# Mutating a nanobody against aminopyrimidine aminohydrolase

The target is aminopyrimidine aminohydrolase, or possibly one domain of it: MSFSADLGAKHKDLFESFWAHPFLRGLHDGTLPRECVIHYVGQDHQYLNAFIRCYGLGVARSPDRRWMAWFNEQIRFLLEDEQHPHHVMCEAVGISYDDVRQEDLVPSAQAYVNHMELCARDSLPVLMAGLLPCPWTYIWACTRAMSEDPPANDNPFHGWWAFYATDEVQNLLAEFQRGVDELAERASPSERDRMARAFERSCHHEVRFWEMAWSLESWTPPRGKTMIGTAH

The starting binder is a nanobody of 116 residues: EVKLVESGGGLVQPGGSLRLSCAASGSLLLLFITGWYRQTPGKQRDLVADILSGGRTNYGDSVKGRFTISRDNTKNTVYLQMNSLKPEDTAVYYCYGQGWFGEEYWGQGTQVTVSS

Computed backbone of the complex, before any changes:
């Protein structure tokens, strides 16, 4: 089993938690509340800006032009193609994507960005391993749904599911996994351990990102709670 | 659980063609990688060709330009078109699948014999 496949197998429970999360179920059933969509799109826009910057650091750490070209193509994809799912979600709830793009990151989204930035400061292998769960969870979930239990054709979120199930994104994921495997083969045992921890942490962050959007997380502590959990 | 069943093997003359088929018992989309390996007695299985769920292909050096792999997700079937067959292509051909989390599936194998 390849290094990346072993990481996926070890954390399959987190992938299943991602799949089962009420936010993603609401996307599948067409029942996702408008305010959850708005919160998600605003946070995801800023999260993807940070993801693009991490790819830029990947260019700077690349050992040759083959890797530089690969990172450049990923940057192009995020800048040009990845806007489509956001437009689909915004149209589904009757808003313009331009109206939601300016939100500051909330605690869970900020934590994920900080994690990616720490991975980028570690090494190229650790950065790649930390970035891998994001496309993997989305592409796996959407390909699974489109093959086994597709959202209804009249579901306003149908286009979101279809985008992450295309041949193009599946090929992108496979290239990403092969890149991680190539780097892991040359990495020290210590670096492979850090790669594995970075991957695991990002899997947790993917699930938390859904929860952030579902619960409408903000910097303000929950109001109305007087129990010990509201101390800050 | 995915089960893989090969068909289309047999005896063919040098220079001839065969088309191998591999039917998956579940959705082929449960398999991120599908392909073909071949084995001669006393040797390890060698990659012949694989195809990703998104359609990108990879070939072993000895078969490039002669063999073509394809997959039809609607029929849950992977194909290997083998042209310009040589005696060296004589082997048991195994259908192979790898799930999204590295799960491995193997078919029973089908014999291909290239001989006059």
């Amino acid at each position: 089993m390849s290094f990346s496949a072993d990481l996926g197998a070890k954390h399959k429970d987190l992938f299943e938690s991602f799949w089962a999360h009420p936010f993603l179920r609401g996307l599948h059933d067409g029942t996702l509340p408008r305010e959850c969509v708005i919160h998600y799109v605003g946070q995801d826009h800023q999260y993807l800006n940070a993801f693009i910057r991490c790819y830029g650091l990947g260019v700077a750490r690349s050992p040759d032009r083959r890797w530089m070209a690969w990172f450049n193509e990923q940057i192009r994809f995020l800048l040009e193609d990845e806007q489509h799912p956001h437009h689909v979600m915004c149209e589904a709830v009757g808003i313009s994507y331009d109206d939601v793009r300016q939100e500051d990151l909330v605690p869970s989204a900020q934590a994920y960005v900080n994690h990616m930035e720490l991975c980028a400061r570690d090494s190229l292998p650790v950065l790649m391993a930390g970035l891998l769960p994001c496309p993997w969870t989305y592409i796996w979930a959407c390909t699974r749904a489109m093959s086994e239990d597709p959202p209804a054709n009249d579901n306003p979120f149908h286009g979101w599911w279809a985008f992450y199930a295309t041949d193009e994104v599946q090929n992108l994921l496979a290239e990403f996994q092969r890149g991680v495997d190539e780097l892991a083969e040359r990495a020290s045992p210590s670096e492979r351990d850090r790669m594995a921890r970075a991957f695991e942490r990002s899997c947790h962050h993917e699930v938390r990102f859904w929860e952030m959007a579902w619960s409408l997380e903000s910097w303000t502590p929950p109001r109305g709670k007087t129990m010990i959990g509201t101390a800050h | 659980e995915v089960k893989l069943v090969e068909s289309g093997g047999g005896l063919v003359q040098p220079g001839g063609s065969l088309r191998l088929s591999c039917a998956a018992s579940g959705s082929l989309l449960l398999l991120f990688i599908t392909g073909w390996y071949r084995q001669t007695p006393g040797k390890q299985r060698d990659l012949v060709a694989d195809i990703l769920s998104g359609g990108r292909t990879n070939y072993g050096d000895s078969v490039k330009g002669r063999f073509t792999i394809s997959r039809d997700n609607t029929k849950n079937t992977v194909y290997l078109q083998m042209n310009s067959l040589k005696p060296e292509d004589t082997a048991v051909y195994y259908c192979y699948g790898q799930g999204w989390f590295g799960e491995e599936y193997w078919g029973q194998g089908t014999q291909v014999t290239v001989s006059s």

Residues are numbered sequentially along each chain, without an antibody numbering scheme. All structures and outcomes here come from computer modelling, and none has been measured.

The site is largely helical. In the starting model, the binder's CDR3 loop reaches target residues G8, K12, F15, I139, W140, T143 and L173. CDR1 and CDR2 lie along the target's stretch from Q170 to Q177, and CDR1 also meets S147. Each variant is made from the best design so far and compared with it.

## G to V at position 102

What happens when G102 in the binder's CDR3 becomes valine? The variant comes out far behind in the prediction. The glycine only grazes target M1 and A5, yet with valine the model finds no reliable placement for the binder. Such light contacts do not explain the loss. Perhaps the loop needs a backbone shape that glycine adopts easily, or has no room for a branched side chain.

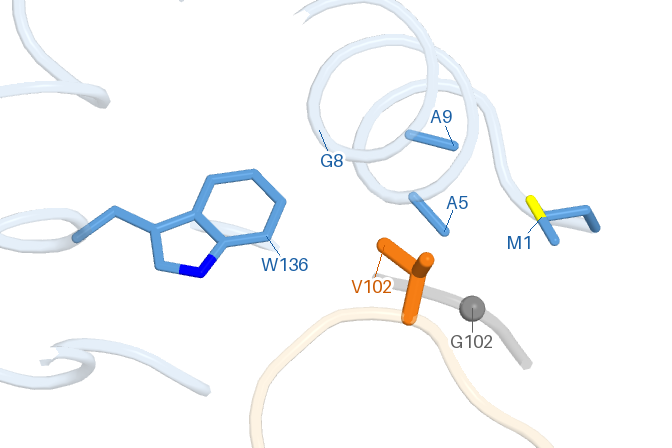
G to V at position 102 near target M1, A5 and W136, with the old side chain in gray, the new one in orange and target residues in blue. These views use one predicted model apiece and draw its polar contacts as dashes; the text goes by what most predictions agree on, which may be fewer bonds.

## F to N at position 101

How does asparagine do in place of the binder's F101? Computed binding drops sharply. The phenylalanine lies against target G8, K12, F15 and W140, while the variant has no trustworthy bound arrangement. Aromatic rings and the carbon chain of a lysine make a mostly nonpolar surface, which probably offers an amide little in return for the water it must shed.

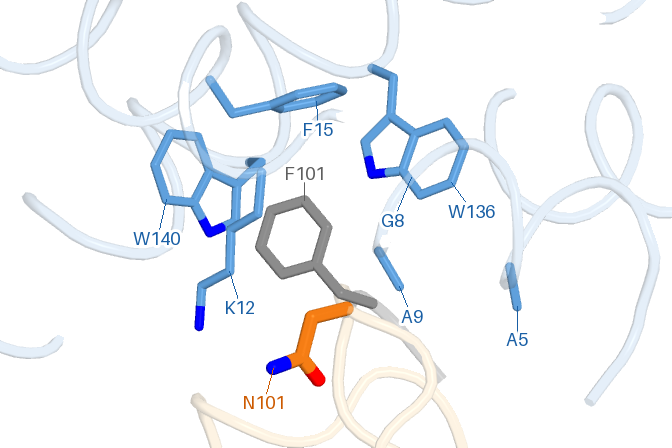
F to N at position 101, laid onto the earlier design's pose, near target G8, K12, F15 and W140.

## G to D at position 54

Can aspartate replace G54 in the binder's CDR2? In the prediction, this variant falls a long way behind. The glycine's backbone hydrogen-bonds to target Q170 and N171, and after the mutation the binder's position is uncertain. An added side chain may crowd this close approach, and its negative charge may sit poorly near target D167 and E168.

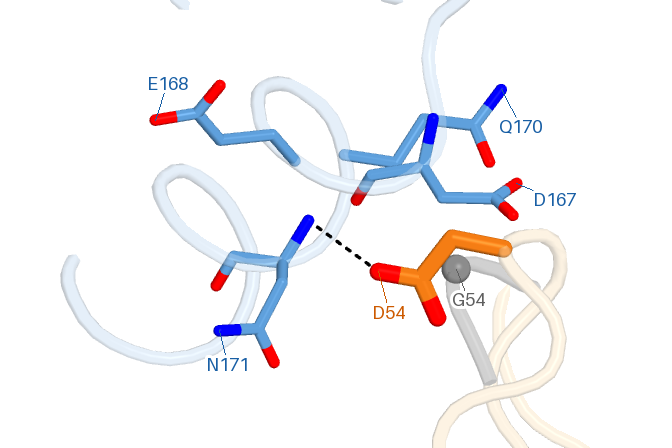
G to D at position 54, with target D167, E168, Q170 and N171.

## F to R at position 32

What does arginine do at the binder's F32, in CDR1? It sends computed binding steeply down. The ring rests on target L173, A174 and Q177, whereas the arginine variant cannot be placed with confidence. A charged group is likely a poor match for a patch built around leucine and alanine.

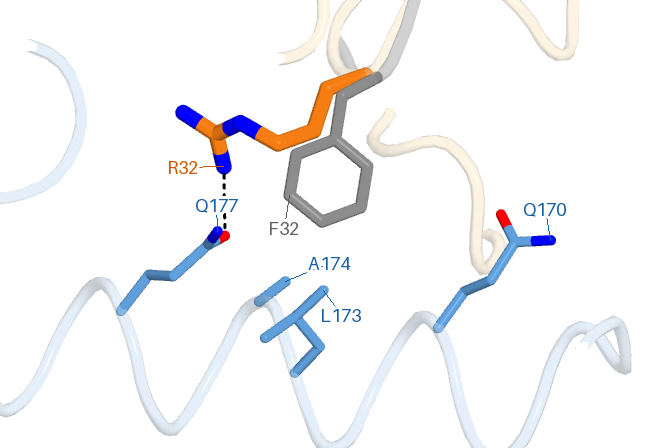
F to R at position 32, with target L173, A174 and Q177.

## L to F at position 29

What if the binder's L29, also in CDR1, becomes phenylalanine? The variant comes out ahead in the prediction and is now the best design so far. Both side chains touch target S147, so the contacts do not account for the gain. The broader ring may simply cover that surface better.

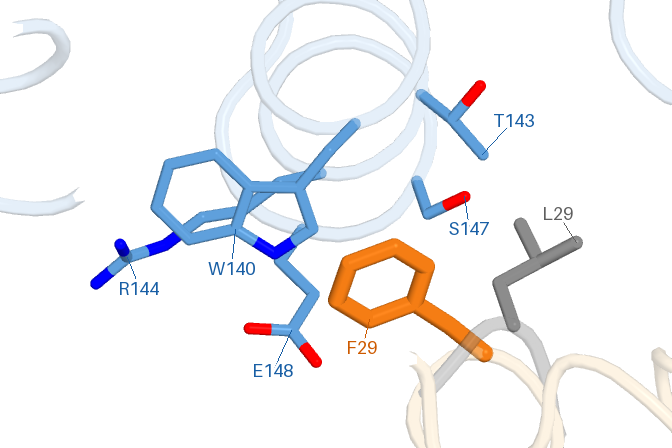
L to F at position 29, with target T143, R144 and S147.

## F to S at position 32

With F29 in place, how does serine fare at binder position 32? Computed binding goes down by a wide margin. Phenylalanine contacts target L173 and A174, but serine holds on to nothing consistently. Binder L52 also loses target A174, and binder W100 loses target I139. Taken with the arginine result, this suggests that the ring both covers a nonpolar patch and steadies the neighboring loops.

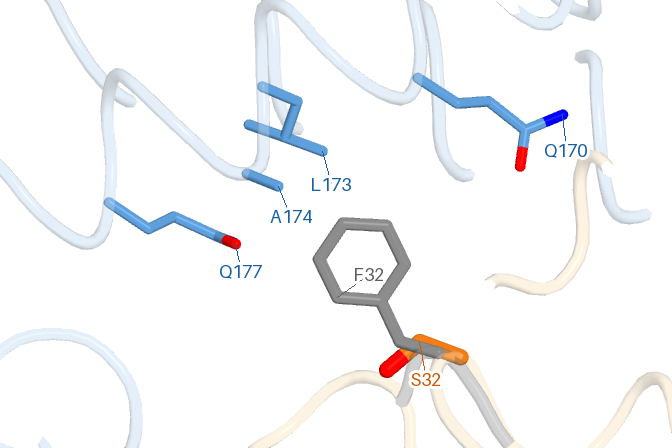
F to S at position 32, with target L173, A174 and Q177.

## F to A at position 101

What comes of trimming the binder's F101 to alanine? Computed binding goes up, and the mutation is kept alongside F29. Alanine gives up target G8 and W140 but still touches K12 and F15, and its backbone now hydrogen-bonds to the backbone of target A9.

The effects spread. Binder F32 gains contact with target Q170, while binder Q98 meets target A5 and hydrogen-bonds to Q177. CDR2 loses the hydrogen bonds from S53 to target Q170 and from G54 to target N171, along with the salt bridge from R56 to target E175. A small side chain plausibly lets CDR3 settle closer, and the asparagine result suggests that it should also be nonpolar.

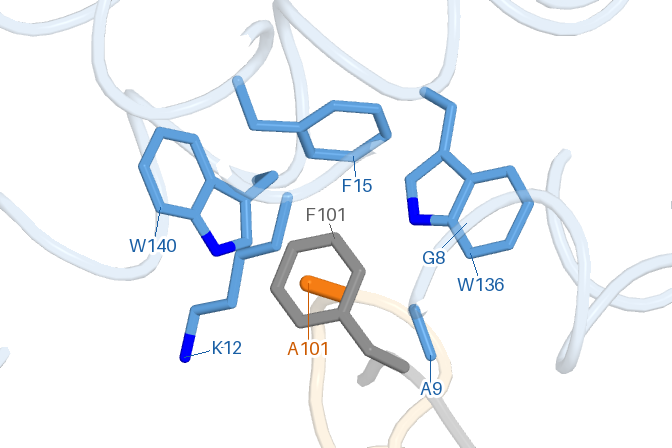
F to A at position 101, with target A9, K12, F15 and W140.

## L to P at position 52

How does proline work out at the binder's L52, in CDR2? This variant moves ahead in the prediction and becomes the best design so far. Leucine touches target N171 and A174, and proline only A174. Around it, however, binder S53 recovers its hydrogen bond to target Q170, and the backbones of binder G54 and G55 bond to target N171. Proline restricts the backbone, so it may hold the loop in a shape suited to these bonds.

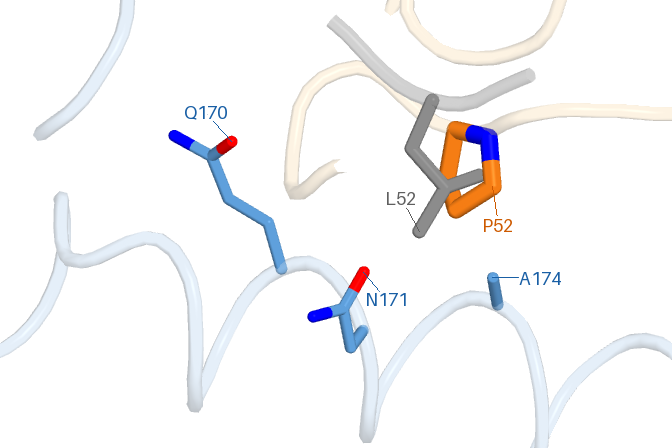
L to P at position 52, with target Q170, N171 and A174.

## G to Y at position 55

What follows when the binder's G55 becomes tyrosine? The prediction puts the variant far behind. Glycine offers a backbone hydrogen bond to target N171, and with tyrosine no dependable complex emerges. The bulky ring may not fit, or the turn may rely on glycine's backbone freedom.

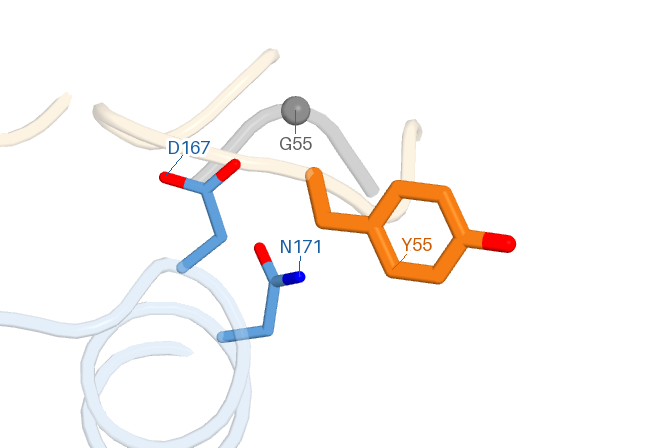
G to Y at position 55, laid onto the earlier design's pose, near target D167 and N171.

## R to K at position 56

Does lysine in place of the binder's R56 make a difference? Computed binding stays about level, and arginine is retained. Both residues lie against target N171, hydrogen-bond to it through the backbone and form a salt bridge with target E175. The matching contacts fit an exchange of one long, positive side chain for another.

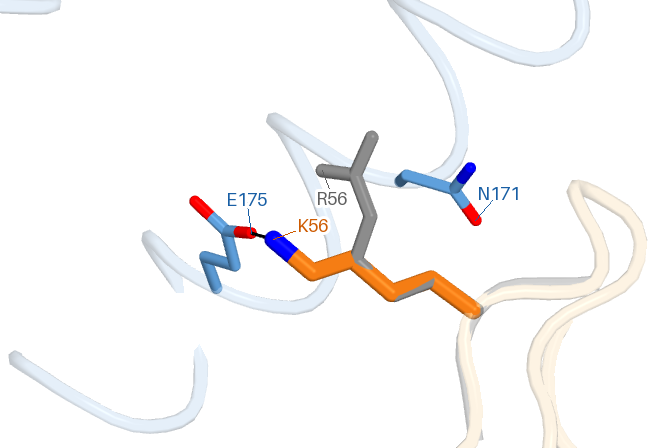
R to K at position 56, with target N171 and E175.

## G to I at position 54

How does isoleucine fare at the binder's G54? Computed binding falls heavily. Where glycine's backbone bonds to target Q170 and N171, the variant leaves the model unsure how the proteins meet. Since acidic and nonpolar replacements both cost so much, tight space or backbone geometry is a likelier common cause than charge.

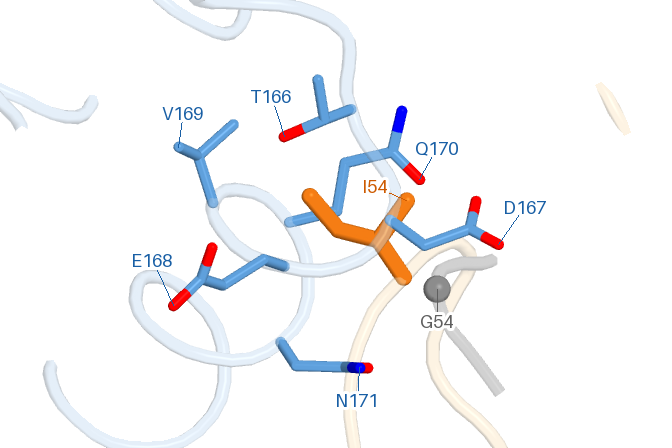
G to I at position 54, laid onto the earlier design's pose, near target D167, Q170 and N171.

## A to F at position 101

Now that P52 is present, what does restoring phenylalanine at binder position 101 do? The variant comes out behind in the prediction, so alanine stays. The ring regains target G8 and W140 and keeps K12 and F15, but the backbone bond to A9 disappears.

Elsewhere, binder F29 regains target S147, and binder W100 regains target I139 and W140. Binder F32 and G54 lose their contacts with target Q170, and binder N58 loses target R178. Alanine has now led phenylalanine in two backgrounds, suggesting that the way the loops seat matters more here than extra aromatic contact.

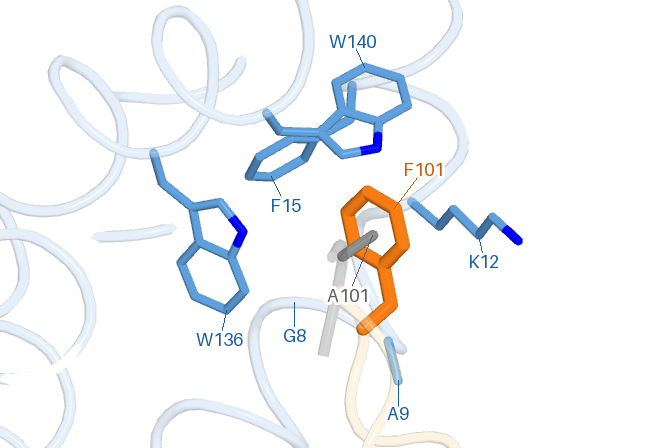
A to F at position 101, with target G8, A9, K12, F15 and W140.

## R to S at position 56

What is the effect of serine at the binder's R56? The prediction is essentially unchanged, and the mutation is not carried forward. Serine keeps the contact and backbone hydrogen bond with target N171 but lacks the salt bridge to E175. That charge pair apparently adds little, perhaps because water competes for both partners.

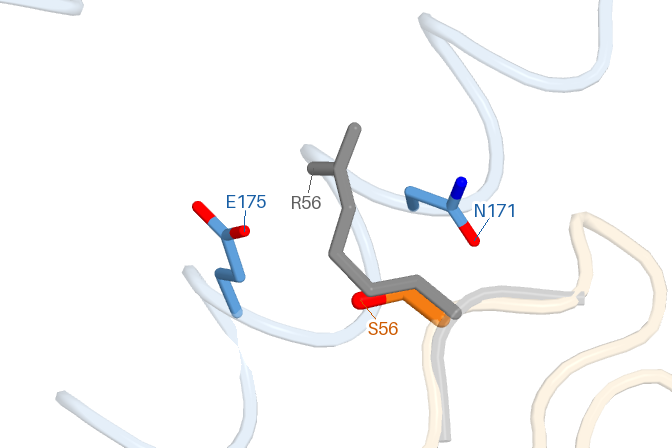
R to S at position 56, with target N171 and E175.

## Y to N at position 96

What happens when the binder's Y96, at the base of CDR3, becomes asparagine? The variant lands well behind, with a large drop in computed binding. Tyrosine only brushes target S2 and A5, yet the variant has no convincing bound position. The contacts leave this unexplained, though the ring may support the nanobody's own loop structure.

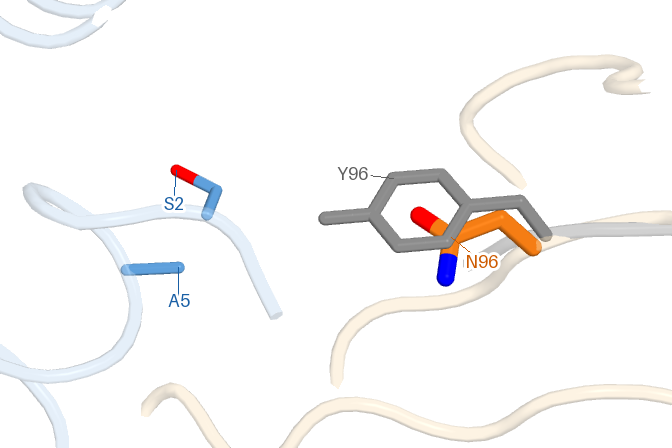
Y to N at position 96, laid onto the earlier design's pose, near target S2 and A5.

## R to G at position 56

What if the binder's R56 becomes glycine? Computed binding again holds roughly steady, and arginine stays. The side-chain contact with target N171 and the salt bridge to E175 both go, while the backbone hydrogen bond to N171 remains. Arginine, lysine, serine and glycine all share that bond, which suggests that the backbone does the useful work here.

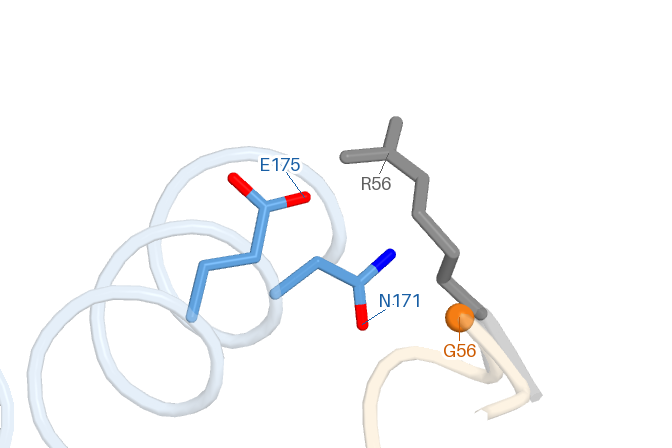
R to G at position 56, with target N171 and E175.

## The resulting design

The best design overall carries L to F at position 29, L to P at position 52 and F to A at position 101: EVKLVESGGGLVQPGGSLRLSCAASGSLFLLFITGWYRQTPGKQRDLVADIPSGGRTNYGDSVKGRFTISRDNTKNTVYLQMNSLKPEDTAVYYCYGQGWAGEEYWGQGTQVTVSS

It comes out far ahead of the starting nanobody in the prediction, and its interface is modelled with confidence.

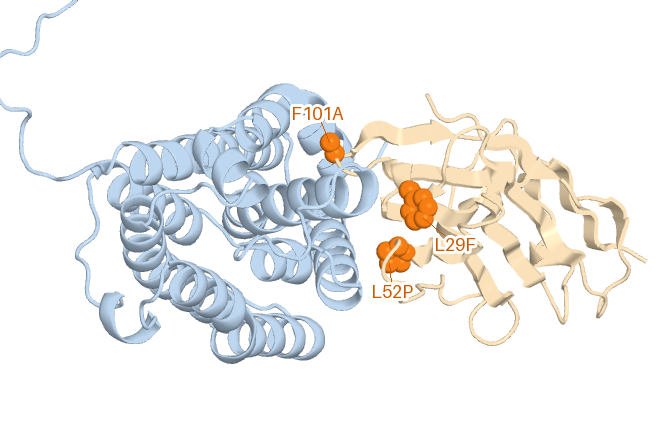
The whole final complex, with the target in pale blue, the binder in pale orange and the side chains that differ from the start as orange spheres.

## What this target wants from a binder

Along the target helix from Q170 to Q177, the predictions favor a large nonpolar side chain at binder position 32, where phenylalanine covers L173 and A174. Beside it, they favor proline at 52 and glycines at 54 and 55, whose backbones hydrogen-bond to the target's Q170 and N171 region. Position 56 tolerates varied side chains. Phenylalanine is preferred to leucine at 29, although it has no steady target contact in the final model.

In CDR3, the predictions favor small, nonpolar alanine at 101, against target K12 and F15 and bonded to the backbone of A9. They also favor keeping Y96 and G102, despite their light contacts. The final model has further support from binder W100 at target W136, T143 and Q170, and from salt bridges joining binder D50 to target R178 and binder E103 to target K12, but no variant tests these positions.

The changes the predictions disfavor most are arginine or serine at 32, asparagine at 96 or 101, and added side chains at the binder's glycines 54, 55 and 102.